This site on a putative pterin-4-alpha-carbinolamine dehydratase from unclassified Armatimonadota posed a mixed chemical problem. Its helices and loops offered aromatic and aliphatic side chains to cover, but among them lay charges of both signs and backbone groups that would need hydrogen-bond partners once water was displaced. All structures and effects described here were computed by comparing predicted complexes, and none was measured.

Target sequence: MERRKLDPHEIETMLPTLGGWSYNGEQIRKTFKFGSYKDGLVFAVAVGQLADRMDHHPDLFIGYQRVEVGLNTHDLGGISTFDFELARQIESLV

Starting nanobody, numbered sequentially rather than by an antibody scheme: QVQLVESGGGLVQAGGSLRLSCAASGSISSLDIMGWYRQAPGKQREVVATSFSSGTTTYADSVKGRFTISRDNDKNTVDLQMNNLKPEDTADYYCRAYLVSSGGDVYEYWGQGTQVTVSS

Modelled complex:
Amino acid sequence: MERRKLDPHEIETMLPTLGGWSYNGEQIRKTFKFGSYKDGLVFAVAVGQLADRMDHHPDLFIGYQRVEVGLNTHDLGGISTFDFELARQIESLV
Amino acid sequence: QVQLVESGGGLVQAGGSLRLSCAASGSISSLDIMGWYRQAPGKQREVVATSFSSGTTTYADSVKGRFTISRDNDKNTVDLQMNNLKPEDTADYYCRAYLVSSGGDVYEYWGQGTQVTVSS
Repeated sequence: MERRKLDPHEIETMLPTLGGWSYNGEQIRKTFKFGSYKDGLVFAVAVGQLADRMDHHPDLFIGYQRVEVGLNTHDLGGISTFDFELARQIESLV
Repeated sequence: QVQLVESGGGLVQAGGSLRLSCAASGSISSLDIMGWYRQAPGKQREVVATSFSSGTTTYADSVKGRFTISRDNDKNTVDLQMNNLKPEDTADYYCRAYLVSSGGDVYEYWGQGTQVTVSS
């Protein structure tokens, strides 16, 4: 997969393919909800491994029975193909 | 070494039902996440349903209301009850599991797959 910055039209086109993700101008984001606090922690650790494999890491916020995921690519100054690929891999966990 | 073995696939008429089962073999405690994935010919593998050990379940929109995932943590098994099957459900179905160790390492396992064919 080519690692490249996406333009706003590409982001708009790709975002619906993920289900429940939004773009706030800085990151693509989704909140995942769980039936227990522990399930959220397990999810967050699994996301961490996916991120390490890609050498591409999200922001994670672990709240009560929820995990908020935020993705962007700092060195490209925006959203990249890797942000969407990692989001797709994260979606494969749920 | 953990191995995942799927069973229960086969040929079924549209509108019919099948129950898939996945058993983990090897010396393990509870697996943290277990799920079912499918791959139709010429398509990418997609998640069907996921079950977390503490009870959270999720389903792909395309199967919600028709498929039910259930697990037995003592036996490390996960089943997928598939009702009202459609030809578009035809695929190889794979079991996937994650184990998060006490040291924070994550181990991922895949089964070999079981074929489901839904005739019209």

In the starting model, the binder's CDR2 lay against target Phe34, Asp39 and Val94, and its CDR1 met target Val42. CDR3 reached along the target helix bearing Val45, Gln49 and Arg53, while framework residues rested against target Ser92.

The Thr56Tyr replacement in CDR2 was predicted to be strongly destabilizing for binding. The threonine had rested against target Phe34 and Asp39, hydrogen-bonding to the Gly35 backbone and, through both side chain and backbone, to Asp39. With tyrosine, no reliable binding pose emerged. Its long ring probably could not fit this space or put a hydroxyl in the same place. The starting design remained the running best.

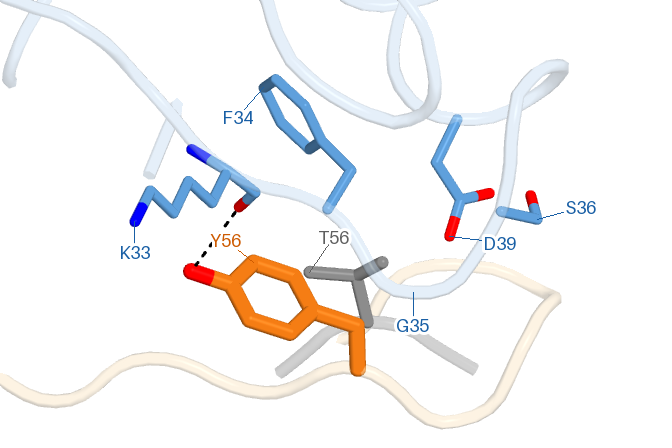
Thr56Tyr near target Phe34, Gly35 and Asp39, with the old side chain in gray, the new one in orange and target residues in blue. Here and below, any dashes link polar atoms that lie close in one sampled model; the text counts only contacts that most of the models share.

The Asp32Thr/Thr56Ser/Val106Phe variant was expected to bind much less tightly than the running best, and it had no dependable pose. Serine kept the hydroxyl at position 56 but lacked the methyl group. In CDR3, a bulky ring replaced a valine that had fitted against target Val45 and Gln49. Either change, or the one in CDR1 beside target Val42, could have been responsible.

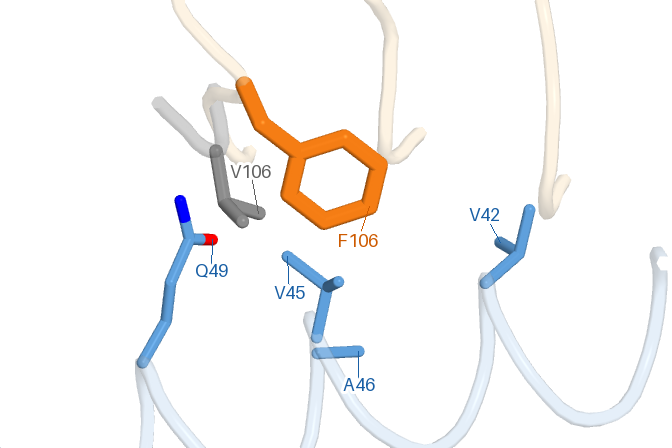
Val106Phe near target Val42, Val45, Ala46 and Gln49.

For the binder carrying Phe52Tyr, predicted association was on par with the running best. This CDR2 ring stayed among target Phe34, Asp39, Val42 and Phe43. It gained a hydrogen bond to the target Leu93 backbone but lost contact with Val94, apparently an even exchange. Phenylalanine was retained.

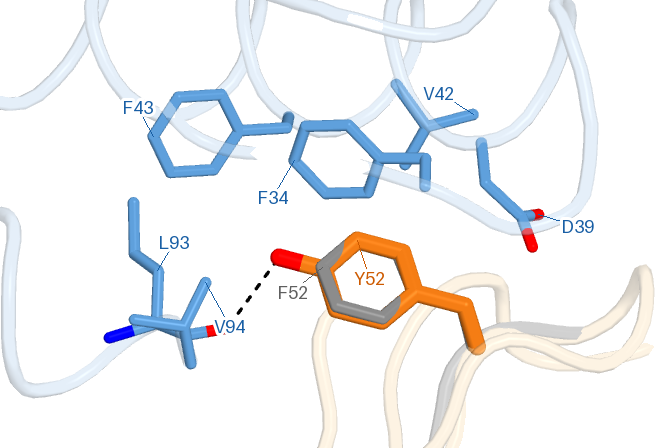
Phe52Tyr among target Phe34, Phe43, Leu93 and Val94.

Grafting Asp32Glu/Ser53Gln/Tyr98Leu onto the running best left its modelled grip about unchanged. Binder Glu32 formed a salt bridge with target Lys38, and binder Gln53 hydrogen-bonded to the same lysine. In CDR3, however, Leu98 only grazed target Leu93, which the tyrosine had covered. Contacts from binder Arg96, Val100 and Glu108 to target Ser92, Val45 and Arg53, respectively, also disappeared. Gains and losses may have cancelled, and the variant was not kept.

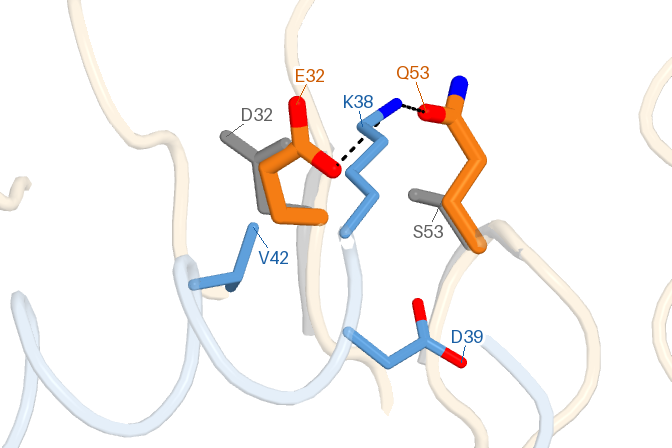
Asp32Glu and Ser53Gln near target Lys38, Asp39 and Val42.

In the presence of Ser53Lys/Thr58Lys, both in CDR2, predicted binding was enhanced. Binder Lys58 preserved the threonine's contact with target Val94 and added a hydrogen bond to the target Lys33 backbone, a reach that suits a long side chain ending in a donor. Binder Lys53, like the serine before it, made only marginal contact. The contacts pointed to position 58, although the replacements were not separated. This variant became the running best.

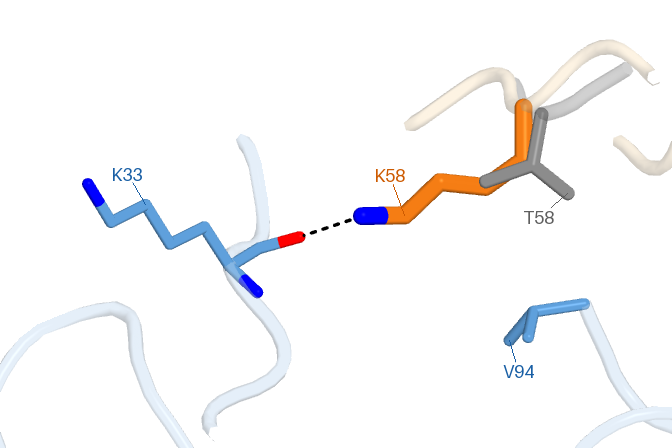
Thr58Lys beside target Lys33 and Val94.

Ser54Gly raised the predicted affinity. The serine had hydrogen-bonded to target Asp39 through both its hydroxyl and its backbone, and glycine kept only the backbone bond. The contacts therefore did not explain the gain, though glycine may have let the CDR2 turn settle with less strain. The replacement was carried forward.

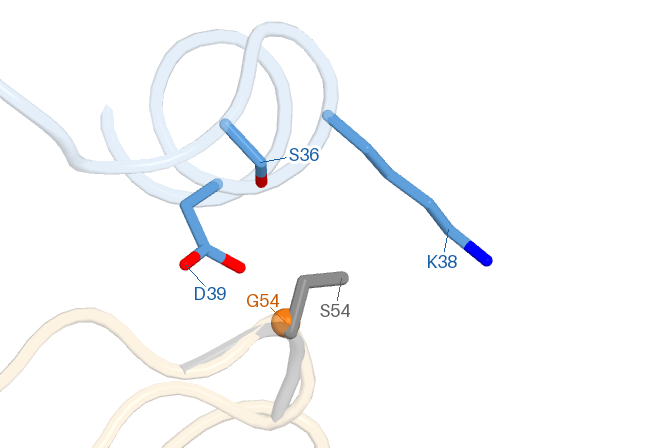
Ser54Gly near target Ser36, Lys38 and Asp39.

Phe52Asn/Asp105Ser was computed to be severely destabilizing for binding, leaving no credible pose. Binder Phe52 had filled the space among target Phe34, Asp39, Phe43 and Val94, whereas binder Asp105 in CDR3 had merely brushed target Gln49. Exchanging the ring for a small polar amide was the likelier cause.

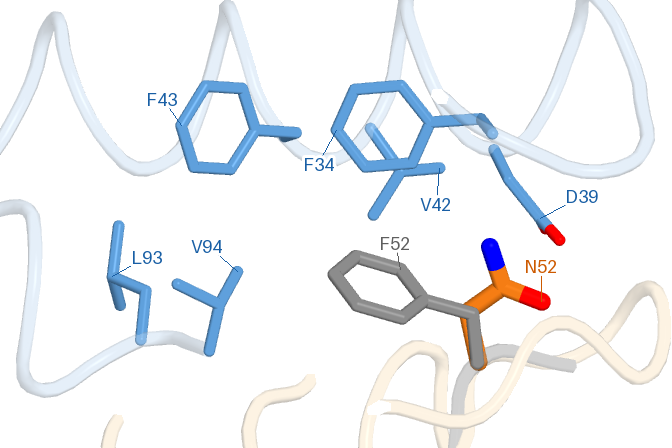
Phe52Asn near target Phe34, Phe43 and Val94, with the variant laid onto the earlier design's pose.

The Asp105Ala variant was expected to bind about as well as the running best. The aspartate's faint contact with target Gln49 gave way to no persistent contact at all. This suggested that the position contributed little, and strengthened the case against Phe52Asn in the preceding variant. Aspartate stayed in place.

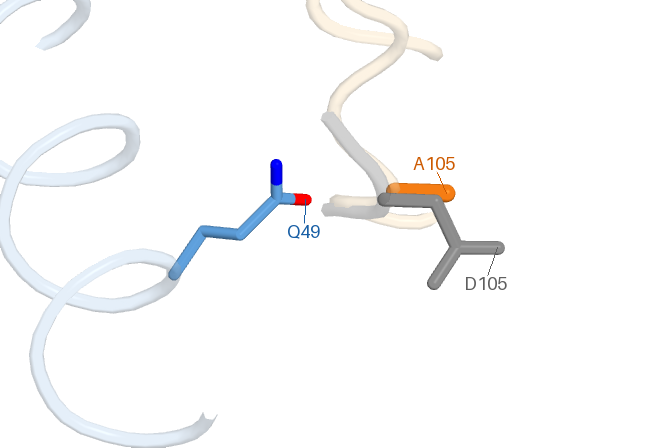
Asp105Ala near target Gln49.

For the binder carrying Thr50Phe/Thr56Asn/Gly104Asp, predicted association was heavily disfavored, and no pose could be trusted. In CDR2, Phe50 put a large ring where threonine had met target Val94, and Asn56 altered the geometry of the hydrogen-bonding group facing target Gly35 and Asp39. In CDR3, Asp104 brought a charge near the nonpolar target Val45. Their effects could not be disentangled.

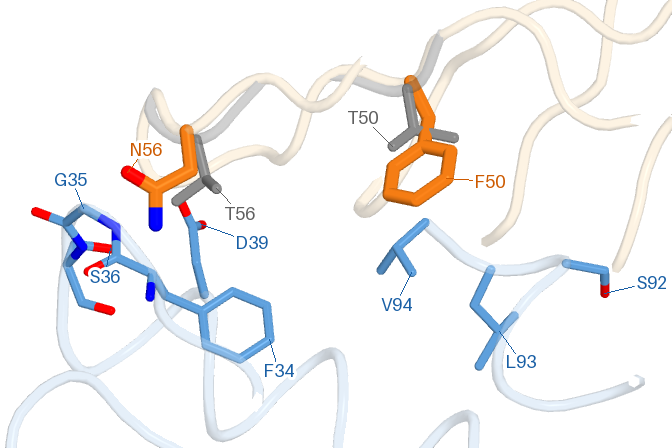
Thr56Asn and Thr50Phe near target Gly35, Asp39 and Val94, with the variant laid onto the earlier design's pose.

Grafting Asp32Asn/Lys53Ser/Tyr98Phe onto the running best improved its modelled grip. Binder Phe98 contacted target Leu50 as well as Leu93, consistent with a plain ring suiting this leucine patch. Restoring Ser53 removed a positive charge that had sat close to target Lys38. Binder Asn32 drew back from target Val42, while binder Leu31 moved against it. Binder Thr50 also shifted from target Val94 to Leu93 and hydrogen-bonded to its backbone. No single replacement could be credited, and all were adopted into the running best.

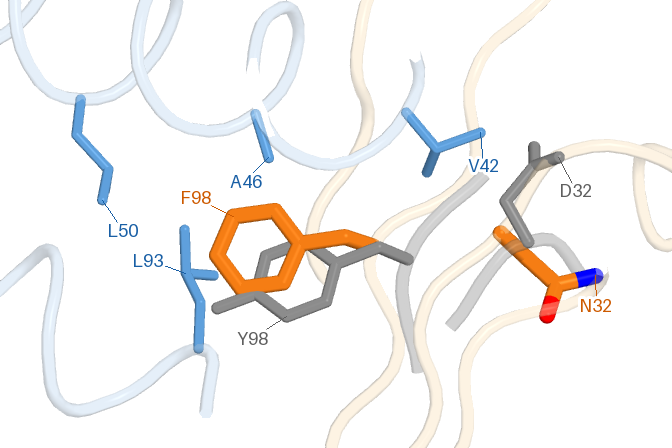
Tyr98Phe and Asp32Asn near target Val42, Leu50 and Leu93.

With Asn32Ser/Phe98Leu present, predicted binding appeared unaffected. Binder Ser32 was as peripheral to target Val42 as the asparagine had been. Binder Leu98 lost target Leu50 and scarcely reached Leu93, and the hydrogen bond from binder Arg96 to target Ser92 vanished, as in the earlier Leu98 variant. These losses were not reflected in the outcome, suggesting some tolerance here. The running best stood.

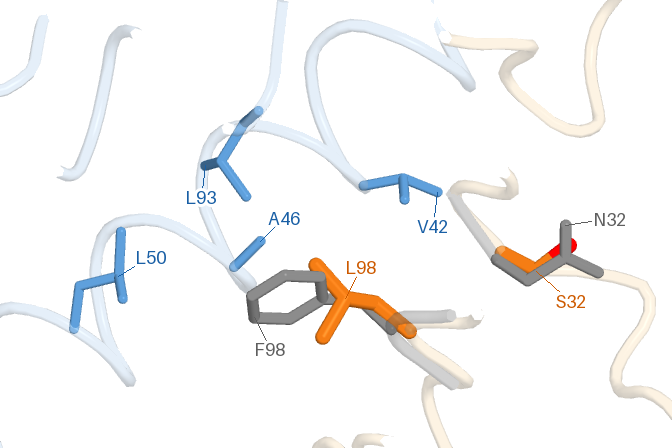
Phe98Leu and Asn32Ser near target Val42, Leu50 and Leu93.

Leu31Phe/Phe52Met/Val100Glu sharply lowered the predicted affinity. Binder Phe31 in CDR1 failed to hold the leucine's contacts with target Lys38 and Val42, and binder Glu100 in CDR3 left the nonpolar target Val45. Binder Met52 still met target Phe34, Asp39 and Phe43, but not Val94. Binder Thr50 also let go of target Leu93. Despite minor new contacts elsewhere, the combined loss of nonpolar cover plausibly accounted for the decline.

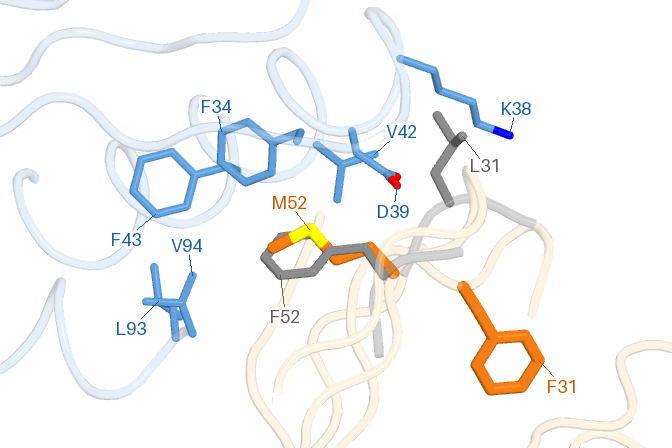
Phe52Met and Leu31Phe near target Phe34, Lys38, Val42 and Phe43.

Thr56Ile/Phe98Tyr was modelled as highly destabilizing for binding. Isoleucine is branched like threonine but has no hydroxyl. It lost the hydrogen bonds to target Gly35 and from side chain to Asp39, along with the Phe34 contact, though its backbone still bonded to Asp39. Binder Tyr98 gave up target Leu50, and binder Val106 slipped off target Val45. Since earlier running bests had carried Tyr98, position 56 was the stronger suspect.

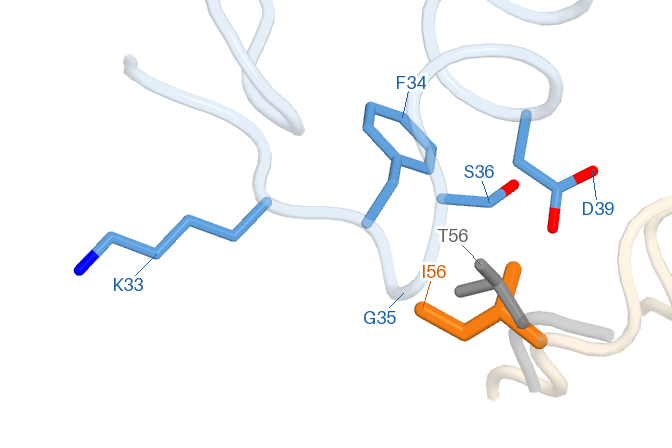
Thr56Ile near target Phe34, Gly35 and Asp39.

The Lys58Glu variant was expected to bind far less tightly than the running best, and yielded no convincing pose. The lysine had lain along target Phe34 and Val94 while hydrogen-bonding to the Lys33 backbone. Glutamate cannot donate that bond, and because the uncharged threonine had been workable here, the negative charge itself was probably unwelcome.

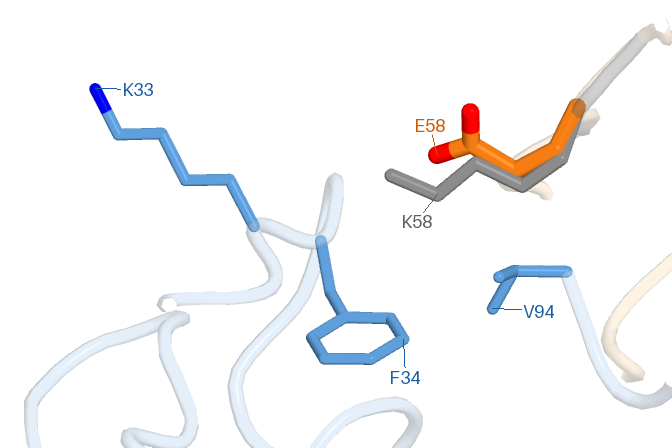
Lys58Glu near target Lys33, Phe34 and Val94, with the variant laid onto the earlier design's pose.

For the binder carrying Thr56Leu, computed association was strongly disfavored. Leucine kept the contact with target Phe34 and the backbone bond to Asp39, but lost the other hydrogen bonds to Gly35 and Asp39. Nearby, binder Lys58 lost its bond to target Lys33, while a new contact between binder Phe98 and target Gln49 evidently did not compensate. This single replacement indicated that nonpolar bulk could not stand in for the small, hydrogen-bonding threonine.

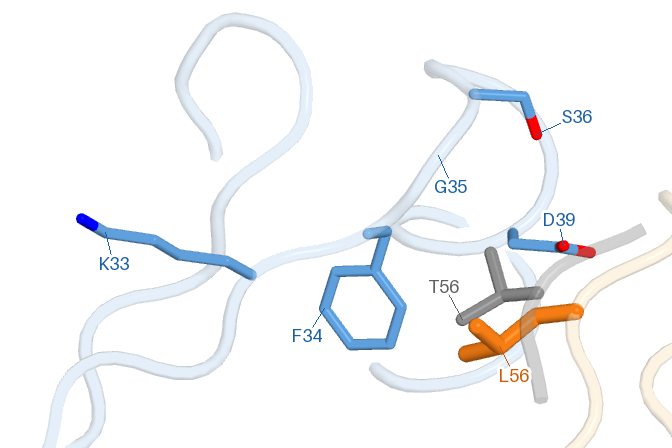
Thr56Leu near target Lys33, Phe34, Gly35 and Asp39.

Grafting Phe52Asp/Ser53Asn/Thr56Ile onto the running best greatly loosened its predicted grip, and no well-defined pose remained. Binder Asp52 put a carboxylate beside target phenylalanines and the like-charged Asp39, while Ile56 again removed the hydroxyl. Either seemed a likelier cause than replacing the lightly engaged Ser53, but none was isolated.

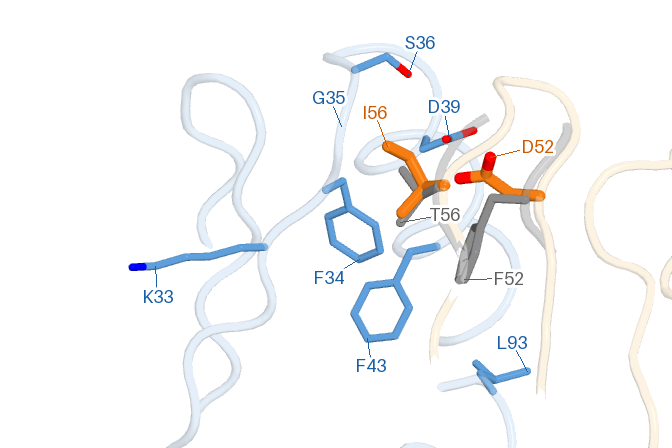
Phe52Asp and Thr56Ile near target Phe34, Asp39 and Phe43, with the variant laid onto the earlier design's pose.

In the presence of Thr50Pro/Lys58Arg, modelled binding was much diminished. Binder Pro50 touched target Leu93 and Val94 but lost the threonine's hydrogen bond to the Leu93 backbone, and proline may also have distorted the strand leading into CDR2. Binder Arg58 retained the bond to target Lys33 and the Val94 contact, but not the contact with Phe34. The damage could have come from either position.

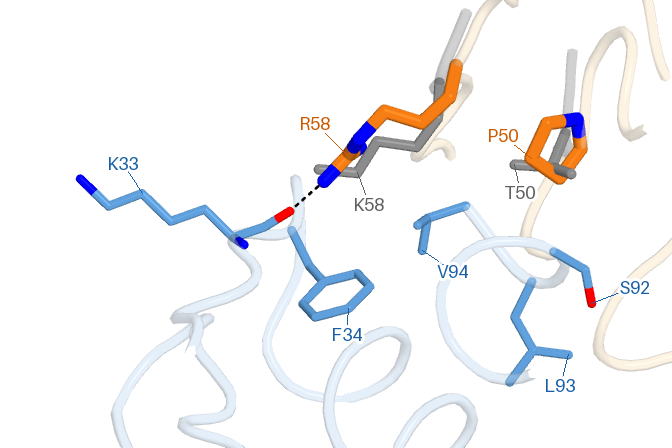
Lys58Arg and Thr50Pro near target Lys33, Phe34, Leu93 and Val94.

Ser53Asp/Val106Ile cut the predicted affinity substantially. Binder Asp53 formed a salt bridge with target Lys38 but also sat close to the negatively charged Asp39, while binder Ile106 kept the valine's contacts with target Val45 and Gln49. Repulsion beside the aspartate that anchored CDR2 may have outweighed the salt bridge, although crowding by isoleucine could not be excluded.

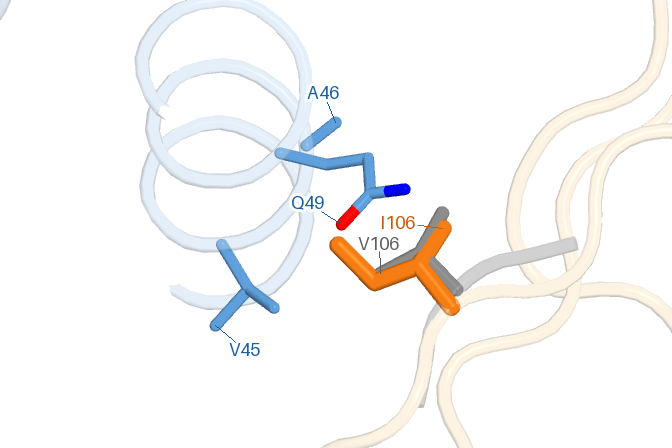
Val106Ile against target Val45, Ala46 and Gln49.

Gly104Ile/Glu108Lys in CDR3 was predicted to be destabilizing for binding. Binder Glu108 had formed a salt bridge with target Arg53, and lysine turned that pairing into an encounter between like charges. Binder Ile104 gained only a glancing contact with target Val45. Charge reversal was the more evident explanation, though the loop may also have missed glycine's flexibility. The variant was not kept.

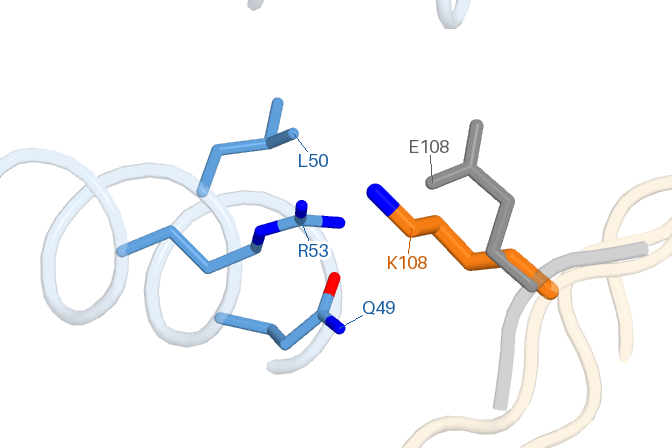
Glu108Lys near target Gln49, Leu50 and Arg53.

The best design overall carried Asp32Asn/Ser54Gly/Thr58Lys/Tyr98Phe, with position 53 back at its original serine. It was predicted to bind far better than the starting nanobody, and its interface was modelled with confidence.

Final sequence: QVQLVESGGGLVQAGGSLRLSCAASGSISSLNIMGWYRQAPGKQREVVATSFSGGTTKYADSVKGRFTISRDNDKNTVDLQMNNLKPEDTADYYCRAFLVSSGGDVYEYWGQGTQVTVSS

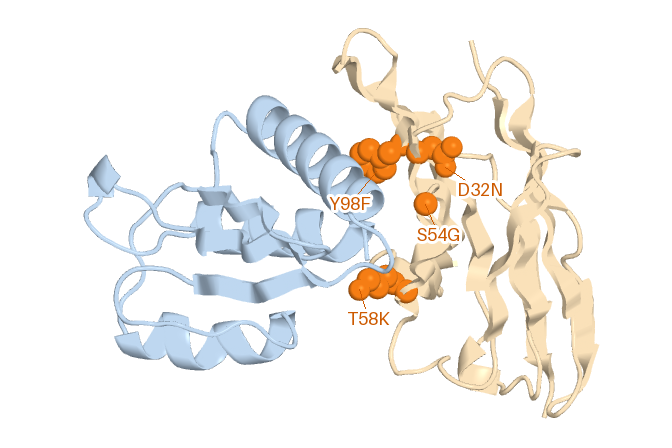
The whole final complex, with the target in pale blue, the binder in pale orange and side chains that differ from the start as orange spheres.

Taken together, the predictions favored an interface built around CDR2. Binder position 56 called for threonine, hydrogen-bonded to target Gly35 and Asp39, and position 52 for an aromatic ring, phenylalanine or tyrosine, against target Phe34 and Phe43. Glycine was preferred to serine at binder position 54, where the backbone met target Asp39. The best design also placed Lys58 within reach of the target Lys33 backbone, Thr50 against target Leu93 and a small, neutral serine at position 53, close to the opposite charges of target Lys38 and Asp39.

Outside CDR2, the evidence came mostly from combined replacements. It favored nonpolar cover, with binder Leu31 on target Val42, binder Val100 and Val106 on target Val45, and binder Phe98 on target Leu50 and Leu93, although leucine was tolerated at 98. It also favored an acid at binder position 108 opposite target Arg53, while binder positions 32 and 105 appeared permissive. The clearest features to avoid were bulky or purely nonpolar side chains at binder position 56 and glutamate at 58, followed, less certainly, by small polar residues at 52, aspartate at 53 and a positive charge at 108.